Target, ketohydroxyglutarate aldolase from Ornithinimicrobium cerasi: MTSRRVTVTVDDGHVDAVLDVAAELARRGMTVESVLQALGIVTGTADHPEELRDVPGVLSVDAEQDVRLAPPGADVQAAEVSPDG

Starting antibody Fv: VH: EVQLQESGPSLVKPSQTLSLTCSVTGDSVSSKSWSWIRKFPGNKLEYMGYIKLDGYTRYHPSLKSRISITRDTSKNQYYLQLNSVTTEDTATYYCARIPLDYWGQGTSVTVSS VL: DIVLTQSPATLSVTPGDSVSLSCRASQSVVMFLHWYQQKSHESPRLLIKYANILESGIPSRFSGSGSGTDFTLSINSVETEDFGMYFCQQVHSTTETFGGGTKLEIK

Structure prediction before any mutation:
């Protein structure tokens, strides 16, 4: 069980109801920490981020990836994440 | 205008099942989410549970073993069934539309031998 | 369950007074808190959504404020029709709960 940080983007067709979408995300198991209403962005944590994509009005769900260290002596490949901008 | 009206028995004996109906006009049961709330003597409100527009239900954990919320979209009604009632289930029962902007009048239910 | 504690339990005022009612949550509910009024022999009426959004048809003398764990319902210049019970409700968790209520009564 891993609670992951998530950022949810509300699609343009639901921007007027961002708080309603956020409330539905909470009912679906997201612990909501902030709502950027003008931007249509909801942030928080969830155990199962994949389940949030089914909420009406959700455009995307972006979950923070886990960072883990390999055991001593293992090859570690840390991919650099470059924002495409 | 949206209107909700509870109907059902006002007196139920202990160990029986309480069954209530909420009749909805001015809105479609299939297009919204609907809840049951009760108010105990002493003004304590309890959110009992709800049924969403997709049919998903969620119940208060203390009631989970004995509550059922269902709907009949062809009659534009939804229902509460509470099994194995005791005198502690005596309350005024309300149906309401989520986000609780429209409520029924409430129906008083007494559980007594 | 998130516990909502409302205070005071009873508030006695004269029409024309301005008052504030408190709702405190046992953990953060961000802004997912609603306020309801219930007068004698009536069903509850939604007043405020999401901490501070006034419901359509509710007089502007009602307002809400707060976030996280501390919330306030304010009534500017109480009118005779405002006496009754006031409840807060959180919709942040999957088990939604109500506060115990504040009774607003005439002094």
């Amino acid at each position: 069980m891993t609670s992951r940080r998530v950022t949810v983007t509300v699609d343009d067709g639901h921007v007027d109801a961002v708080l309603d979408v956020a409330a539905e995300l909470a009912r679906r198991g997201m612990t909501v920490e902030s709502v950027l209403q003008a931007l249509g962005i909801v942030t928080g944590t969830a155990d199962h981020p994949e389940e949030l994509r089914d909420v009406p009005g959700v455009l995307s769900v972006d979950a923070e990836q886990d960072v883990r260290l390999a055991p001593p002596g293992a090859d570690v490949q840390a991919a650099e994440v470059s924002p495409d901008g | 205008e949206v209107q909700l009206q509870e109907s059902g028995p006002s007196l139920v004996k202990p160990s029986q099942t309480l069954s209530l109906t909420c009749s909805v006009t001015g809105d479609s049961v299939s297009s919204k989410s609907w809840s049951w709330i009760r108010k105990f003597p002493g003004n304590k409100l309890e959110y009992m549970g709800y049924i969403k527009l997709d049919g998903y239900t969620r119940y208060h954990p203390s009631l989970k073993s004995r509550i059922s919320i269902t709907r009949d979209t062809s009659k534009n009604q939804y229902y509460l069934q509470l099994n194995s009632v005791t005198t502690e289930d005596t309350a005024t029962y309300y149906c309401a539309r989520i986000p609780l902007d429209y409520w029924g009048q409430g129906t008083s239910v007494t559980v007594s031998s | 369950d998130i516990v909502l504690t409302q205070s005071p339990a009873t508030l006695s005022v004269t029409p024309g007074d301005s008052v504030s009612l408190s709702c405190r949550a046992s953990q953060s509910v961000v802004m997912f808190l609603h306020w309801y009024q219930q007068k004698s022999h009536e069903s509850p009426r939604l007043l405020i959504k999401y901490a501070n959004i006034l419901e359509s048809g509710i007089p502007s003398r009602f307002s809400g404020s707060g976030s996280g764990t501390d919330f306030t319902l304010s009534i500017n210049s109480v009118e005779t029709e405002d006496f009754g019970m006031y409840f807060c409700q959180q919709v942040h968790s999957t088990t939604e709960t109500f506060g115990g209520g504040t009774k607003l009564e005439i002094k």

The site centers on a target helix carrying a nonpolar patch (Leu19, Ala22, Ala23) and the charged residues Asp20, Glu24, Arg27 and Arg28. An adjacent strand supplies Val32, Glu33 and Val35. Target residues have no prefix, while H: and L: mark the binder's heavy and light chains, each numbered sequentially.

In the starting design, L:Met31, L:Phe32 and L:Tyr50 cover the nonpolar surface, and L:Val30 and L:His92 meet the strand. H:Tyr50, H:Arg58, L:Thr94 and L:Glu96 surround Arg27, and H:Lys52 pairs with Glu24.

All structures and outcomes here are computed predictions, with no binding measurements behind them. Each round is compared with the reference, the best design so far, which is initially the starting Fv.

## Round 1: H:50 and L:92

H:Tyr50Trp/L:His92Phe is computed to be unfavorable and is not kept. In the reference, H:Tyr50 in CDR-H2 rests against Arg27, and L:His92 in CDR-L3 hydrogen-bonds to the Val32 backbone. A phenylalanine side chain cannot make that bond, and tryptophan may crowd Arg27. The variant has no reliable pose, and either replacement could be responsible.

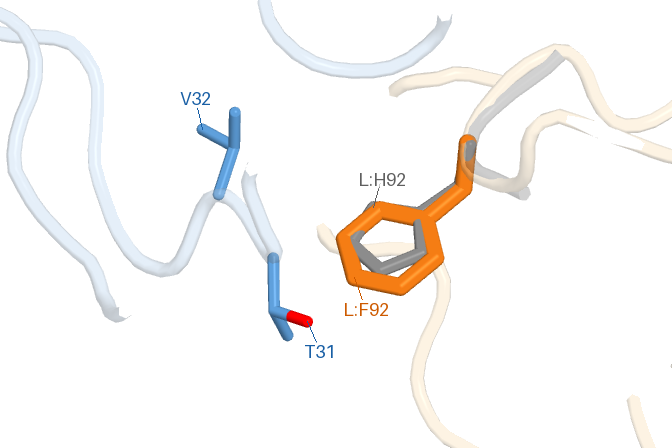
L:His92Phe is overlaid on the reference pose near Thr31 and Val32, with the old side chain gray, the new one orange and target residues blue. Dashes in these pictures mark polar contacts in a single prediction; the discussion ignores those that don't recur across predictions.

## Round 2: L:50

L:Tyr50Trp is expected to reduce affinity sharply, so the reference stands. This CDR-L2 tyrosine lies against Leu19, Asp20 and Ala23 and hydrogen-bonds to Asp20. With tryptophan, the binder cannot be placed confidently. An aromatic ring alone is apparently insufficient, perhaps because this one is larger and lacks the hydroxyl.

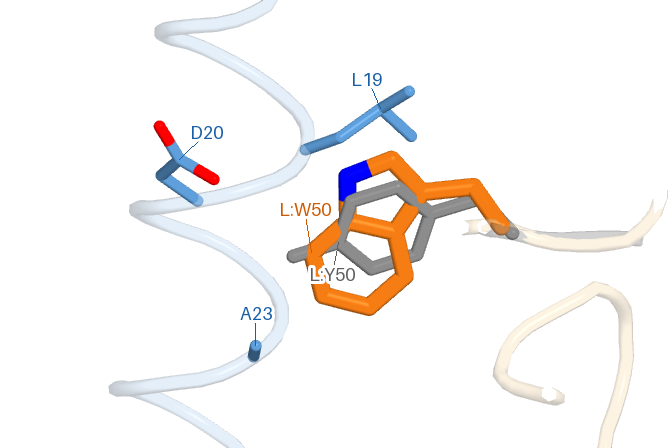
L:Tyr50Trp is shown with Leu19, Asp20 and Ala23.

## Round 3: L:32 and L:50

L:Phe32Arg/L:Tyr50Asp is computed to be roughly neutral and is not adopted. L:Phe32 in CDR-L1 spans helix and strand, contacting Ala22, Ala23, Val32 and Val35. The variant takes a different pose, in which arginine lies against Leu19 and hydrogen-bonds to the Val35 backbone, while aspartate makes no consistent contact. The new arrangement may compensate for the lost rings, so it says little about what the original pose tolerates.

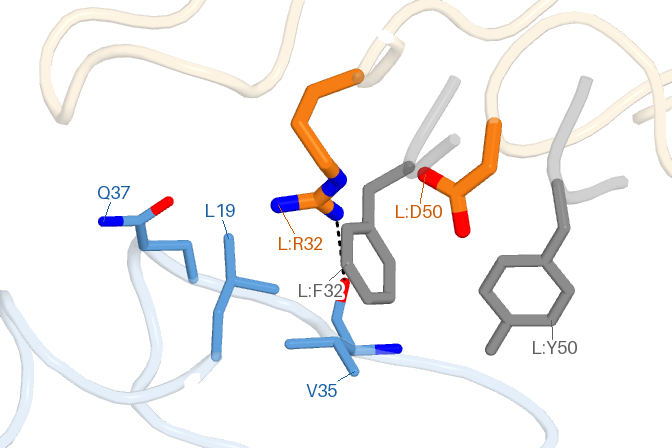
L:Phe32Arg/L:Tyr50Asp appears near Leu19, Val35 and Gln37, with the old binder overlaid on the new pose.

## Round 4: H:98 and L:50

H:Ile98Leu/L:Tyr50Asn is computed to be strongly unfavorable and is dropped. H:Ile98 in CDR-H3 only grazes Arg27, whereas L:Tyr50 sits firmly against the helix. Exchanging that ring for a short amide seems the likelier cause, although no trustworthy pose emerges and the replacements are not separated.

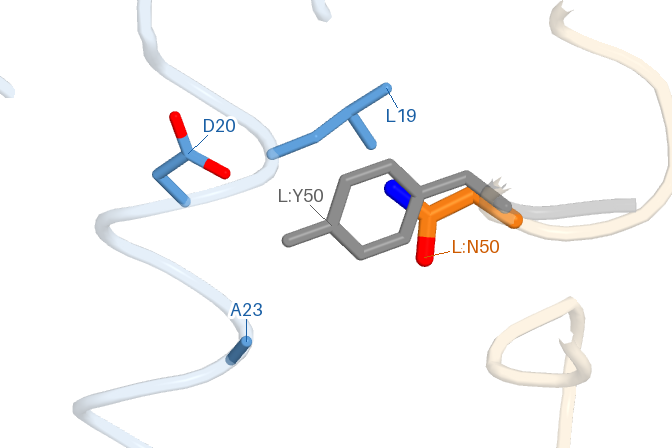
L:Tyr50Asn is overlaid on the reference pose beside Leu19, Asp20 and Ala23.

## Round 5: L:30 and L:32

L:Val30Tyr/L:Phe32Trp is expected to reduce affinity greatly, and neither replacement is kept. L:Val30 touches Glu33, close to where L:Phe32 fits between helix and strand. Enlarging both CDR-L1 side chains may overfill this space, but the variant's placement is too uncertain to show it.

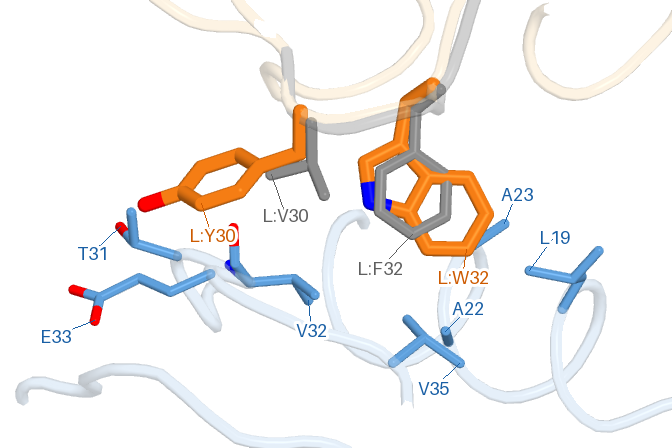
L:Val30Tyr/L:Phe32Trp is overlaid on the reference pose near Ala22, Ala23, Val32, Glu33 and Val35.

## Round 6: H:50 and L:32

For H:Tyr50Trp/L:Phe32Ser, the computed effect is highly unfavorable, leaving the reference unchanged. No dependable complex is predicted. Serine is probably too small and polar to cover the alanines and valines under L:Phe32. The tryptophan, which replaces a ring lying against Arg27 as in round 1, may add to the loss.

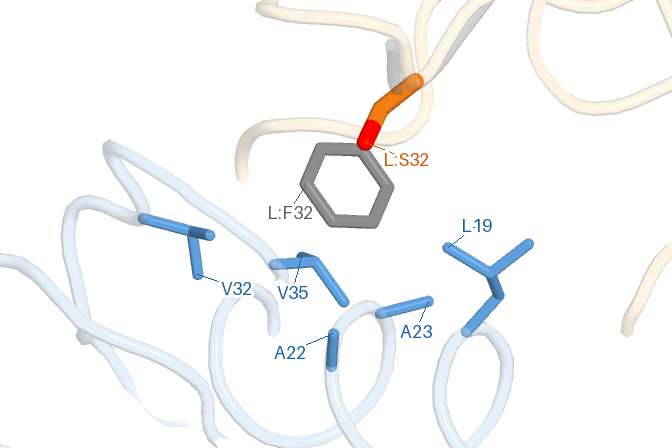
L:Phe32Ser is overlaid on the reference pose among Leu19, Ala22, Ala23, Val32 and Val35.

## Round 7: L:32 and L:50

L:Phe32Met/L:Tyr50Ile is expected to reduce affinity substantially and is discarded. Both new side chains are nonpolar, yet the pose becomes uncertain. Hydrophobicity alone seems not to replace the flat rings over the patch around Ala23, and isoleucine cannot reproduce the hydroxyl's bond to Asp20.

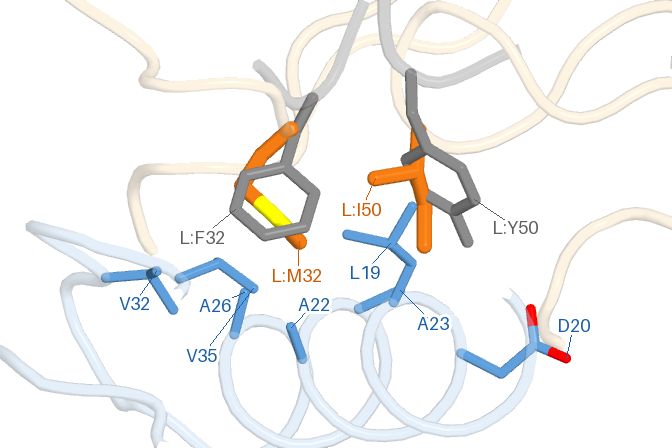
L:Phe32Met/L:Tyr50Ile is shown with Leu19, Asp20, Ala22, Ala23, Val32 and Val35.

## Round 8: L:50 and L:53

L:Tyr50Asn/L:Ile53Leu is computed to be unfavorable, so the starting design remains the reference. L:Ile53 in CDR-L2 makes only glancing contact with Leu19. As in round 4, a conservative replacement accompanies L:Tyr50Asn and the pose is unresolved, which points toward the lost tyrosine contacts as the shared cause.

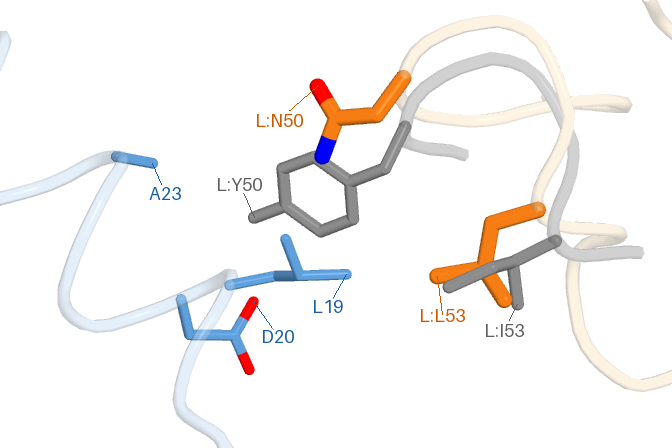
L:Tyr50Asn/L:Ile53Leu is overlaid on the reference pose by Leu19, Asp20 and Ala23.

## Round 9: H:33 and L:96

H:Ser33Asp/L:Glu96Pro is expected to enhance affinity greatly and becomes the reference. H:Ser33 in CDR-H1 has no persistent target contact, and the new aspartate sits near the like-charged Glu24. In CDR-L3, proline gives up the glutamate's salt bridge to Arg27 and makes no lasting contact itself.

Both changes look costly, so these contacts do not explain the gain. Proline may favor a useful loop shape, but neither replacement is tested alone.

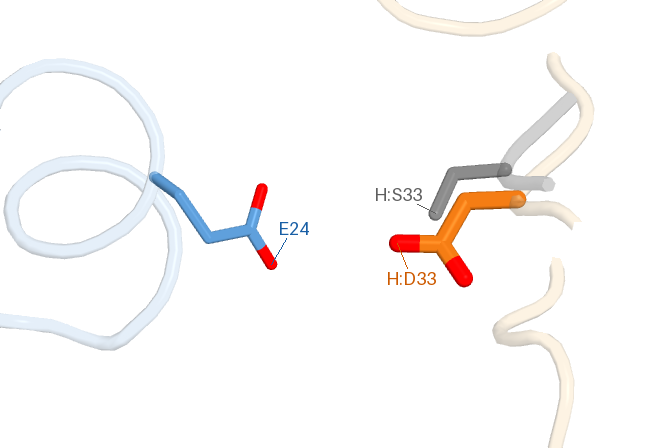
H:Ser33Asp appears near Glu24, with the old binder overlaid on the new pose.

## Round 10: H:98

H:Ile98Tyr is computed to be favorable and is carried forward. The isoleucine by now lies against Arg27, and tyrosine does too, plausibly offering a better surface for the flat, cationic guanidinium group. H:Asp33 also gains a salt bridge to Arg27, although the positive H:Lys52 now lies near that arginine as well.

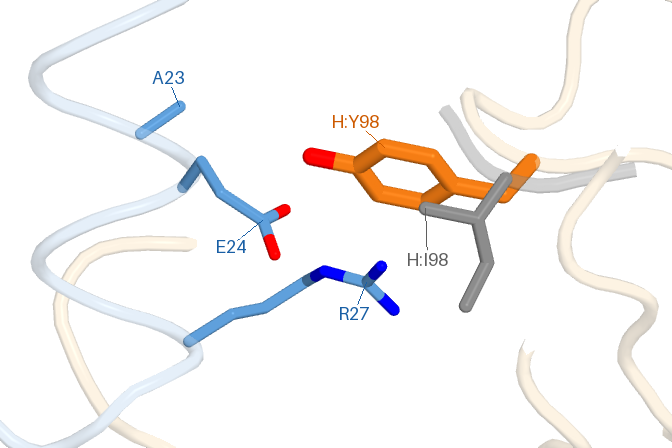
H:Ile98Tyr is shown with Ala23, Glu24 and Arg27.

## Round 11: H:98 and L:32

With H:Tyr98Asp/L:Phe32Tyr, a large reduction in affinity is expected, and the reference holds. Aspartate could in principle pair with Arg27, but it removes the ring resting there. The light-chain tyrosine brings a hydroxyl to a nonpolar patch, where burial may be costly. No reliable pose is available to distinguish these explanations.

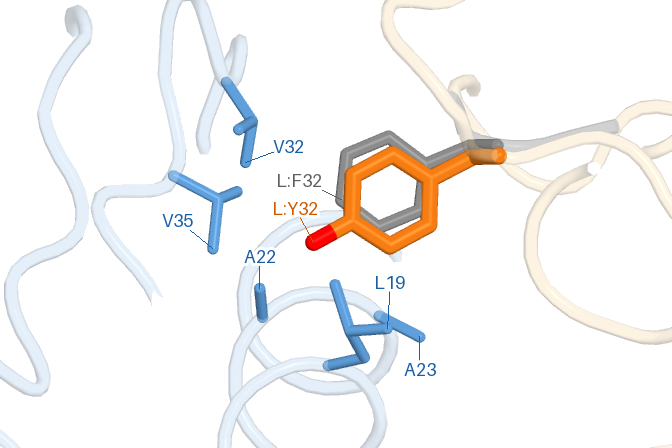
L:Phe32Tyr is shown among Leu19, Ala22, Ala23, Val32 and Val35.

## Round 12: H:50 and H:58

H:Tyr50Lys/H:Arg58Ser is computed to be very unfavorable and is set aside. In this reference, H:Tyr50 lies against Arg27, which H:Arg58, also in CDR-H2, only brushes. Lysine would replace a ring with a positive charge beside the target arginine. Repulsion is a reasonable inference, though the variant's pose is undetermined and serine may contribute.

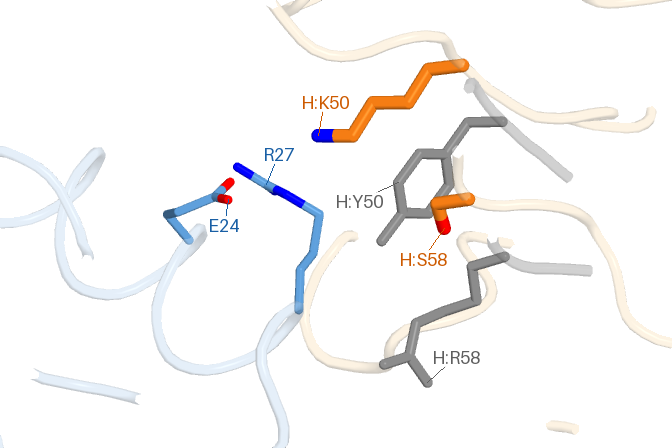
H:Tyr50Lys/H:Arg58Ser is shown with Glu24 and Arg27.

## Round 13: H:98 and L:32

H:Tyr98Asn/L:Phe32Tyr is expected to reduce affinity markedly and is not retained. Again the ring against Arg27 is lost, a hydroxyl is added at the nonpolar patch, and the complex is poorly defined. Since asparagine is neutral, the aspartate's charge is unlikely to be the whole explanation for round 11. The shared L:Phe32Tyr is suspect but not isolated.

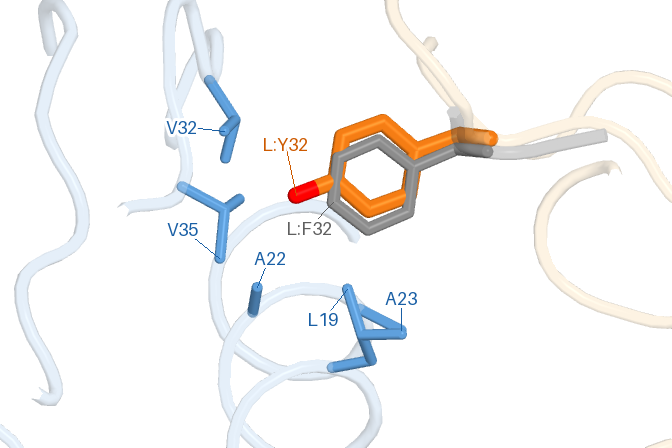
L:Phe32Tyr is overlaid on the reference pose near Leu19, Ala22, Ala23, Val32 and Val35.

## Round 14: H:52 and H:98

H:Lys52Ala/H:Tyr98His is expected to enhance affinity, and both replacements enter the reference. The CDR-H2 lysine forms a salt bridge with Glu24 but sits close to Arg27 and Arg28, whereas alanine just skims Glu24 and Arg28. Histidine keeps a ring against Arg27 and adds a hydrogen bond to it.

Elsewhere, H:Tyr50 now touches and hydrogen-bonds to Glu24, and H:Leu53 reaches Pro56 in a target loop. H:Asp33 loses its salt bridge, and L:Tyr50 its packing against Asp20. Relief of repulsion and the new contacts may together outweigh the losses.

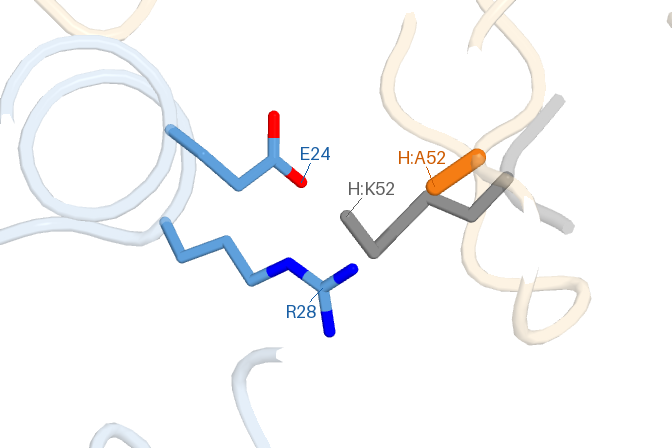
H:Lys52Ala appears near Glu24 and Arg28, with the old binder overlaid on the new pose.

## Round 15: H:50 and H:56

H:Tyr50Gln/H:Tyr56Ile is computed to be unfavorable and is not carried forward. Glutamine contacts and hydrogen-bonds to Arg27 but loses the tyrosine's hold on Glu24. Isoleucine gives up the contact between H:Tyr56 and Arg28. H:Asp54 loses its salt bridge to Arg28, and both it and H:Leu53 leave Pro56.

Although H:Asp33 regains its salt bridge to Arg27, H:Arg58 now lies near the like charges of Arg27 and Arg28. A general loosening of CDR-H2 probably accounts for the result.

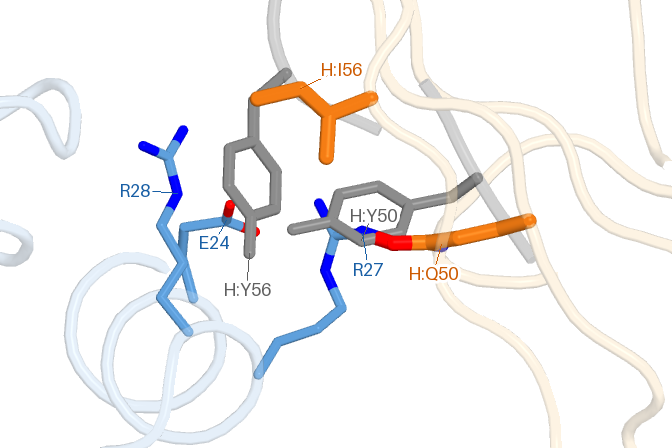
H:Tyr50Gln/H:Tyr56Ile is shown with Glu24, Arg27 and Arg28.

## Round 16: H:53 and L:32

H:Leu53Phe/L:Phe32Gly is expected to reduce affinity severely, so the reference stays. Glycine removes the side chain that spans helix and strand and may make CDR-L1 more flexible. Phenylalanine may also fit Pro56 less well than leucine does. The prediction settles on no credible pose.

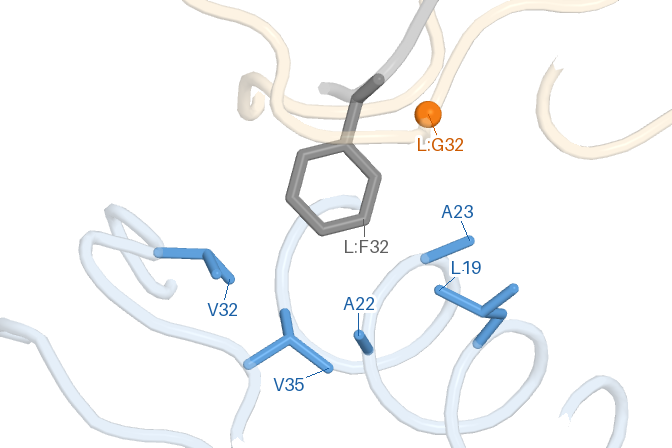
L:Phe32Gly is shown with Leu19, Ala22, Ala23, Val32 and Val35.

## Round 17: H:58 and H:98

H:Arg58Asn/H:His98Ile leaves predicted affinity about the same and does not displace the reference. Asparagine preserves the arginine's hydrogen bond to the Arg27 backbone. Isoleucine still lies against Arg27, without histidine's hydrogen bond, and L:Tyr50 regains its packing against Asp20. The small gains and losses may cancel.

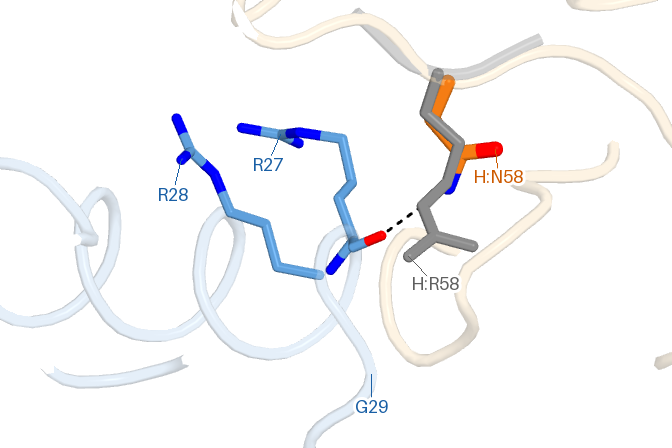
H:Arg58Asn is shown with Arg27, Arg28 and Gly29.

## What the predictions favor

The best design is the reference from round 14. It carries H:Ser33Asp/H:Lys52Ala/H:Ile98His/L:Glu96Pro, has a confidently predicted interface, and is computed to be far more favorable than the start.

Final design: VH: EVQLQESGPSLVKPSQTLSLTCSVTGDSVSSKDWSWIRKFPGNKLEYMGYIALDGYTRYHPSLKSRISITRDTSKNQYYLQLNSVTTEDTATYYCARHPLDYWGQGTSVTVSS VL: DIVLTQSPATLSVTPGDSVSLSCRASQSVVMFLHWYQQKSHESPRLLIKYANILESGIPSRFSGSGSGTDFTLSINSVETEDFGMYFCQQVHSTTPTFGGGTKLEIK

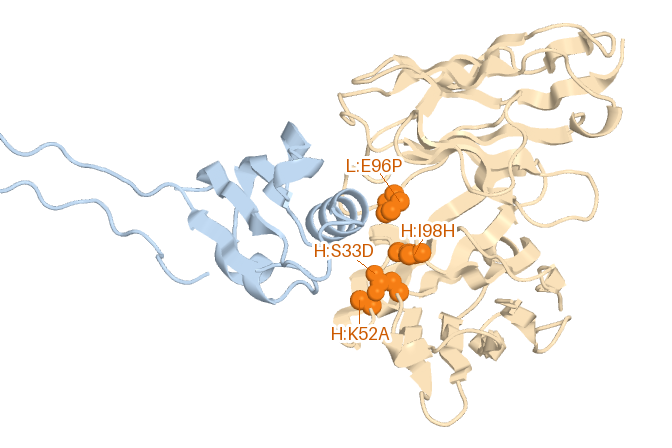
The final complex is shown with the target pale blue, the binder pale orange and the side chains that differ from the start as orange spheres.

On the nonpolar side, the predictions favor phenylalanine at L:32 between helix and strand, and tyrosine at L:50 to cover Leu19 and hydrogen-bond to Asp20. L:Val30, L:Met31 and the backbone hydrogen bond from L:His92 support them. Every variant that alters either ring is computed to be unfavorable, apart from one neutral case in a different pose.

On the charged side, they favor enclosing Arg27 with packing and hydrogen bonds, and the best design has no salt bridge to it. Tyrosine at H:50 links Arg27 and Glu24, while H:Asp54 and H:Tyr56 hold Arg28 and H:Leu53 meets Pro56. H:98 suits a side chain that can lie against Arg27, such as histidine or tyrosine, although isoleucine does about as well as histidine when paired with asparagine at H:58. Alanine at H:52 is supported only together with H:His98, and H:Asp33 only together with L:Pro96.

The predictions argue against resizing or removing the rings at L:32 and L:50, and against replacing H:Tyr50. More tentatively, because the evidence comes from paired replacements, they disfavor a hydroxyl at L:32, short polar side chains at H:98, and lysines close to Arg27 and Arg28.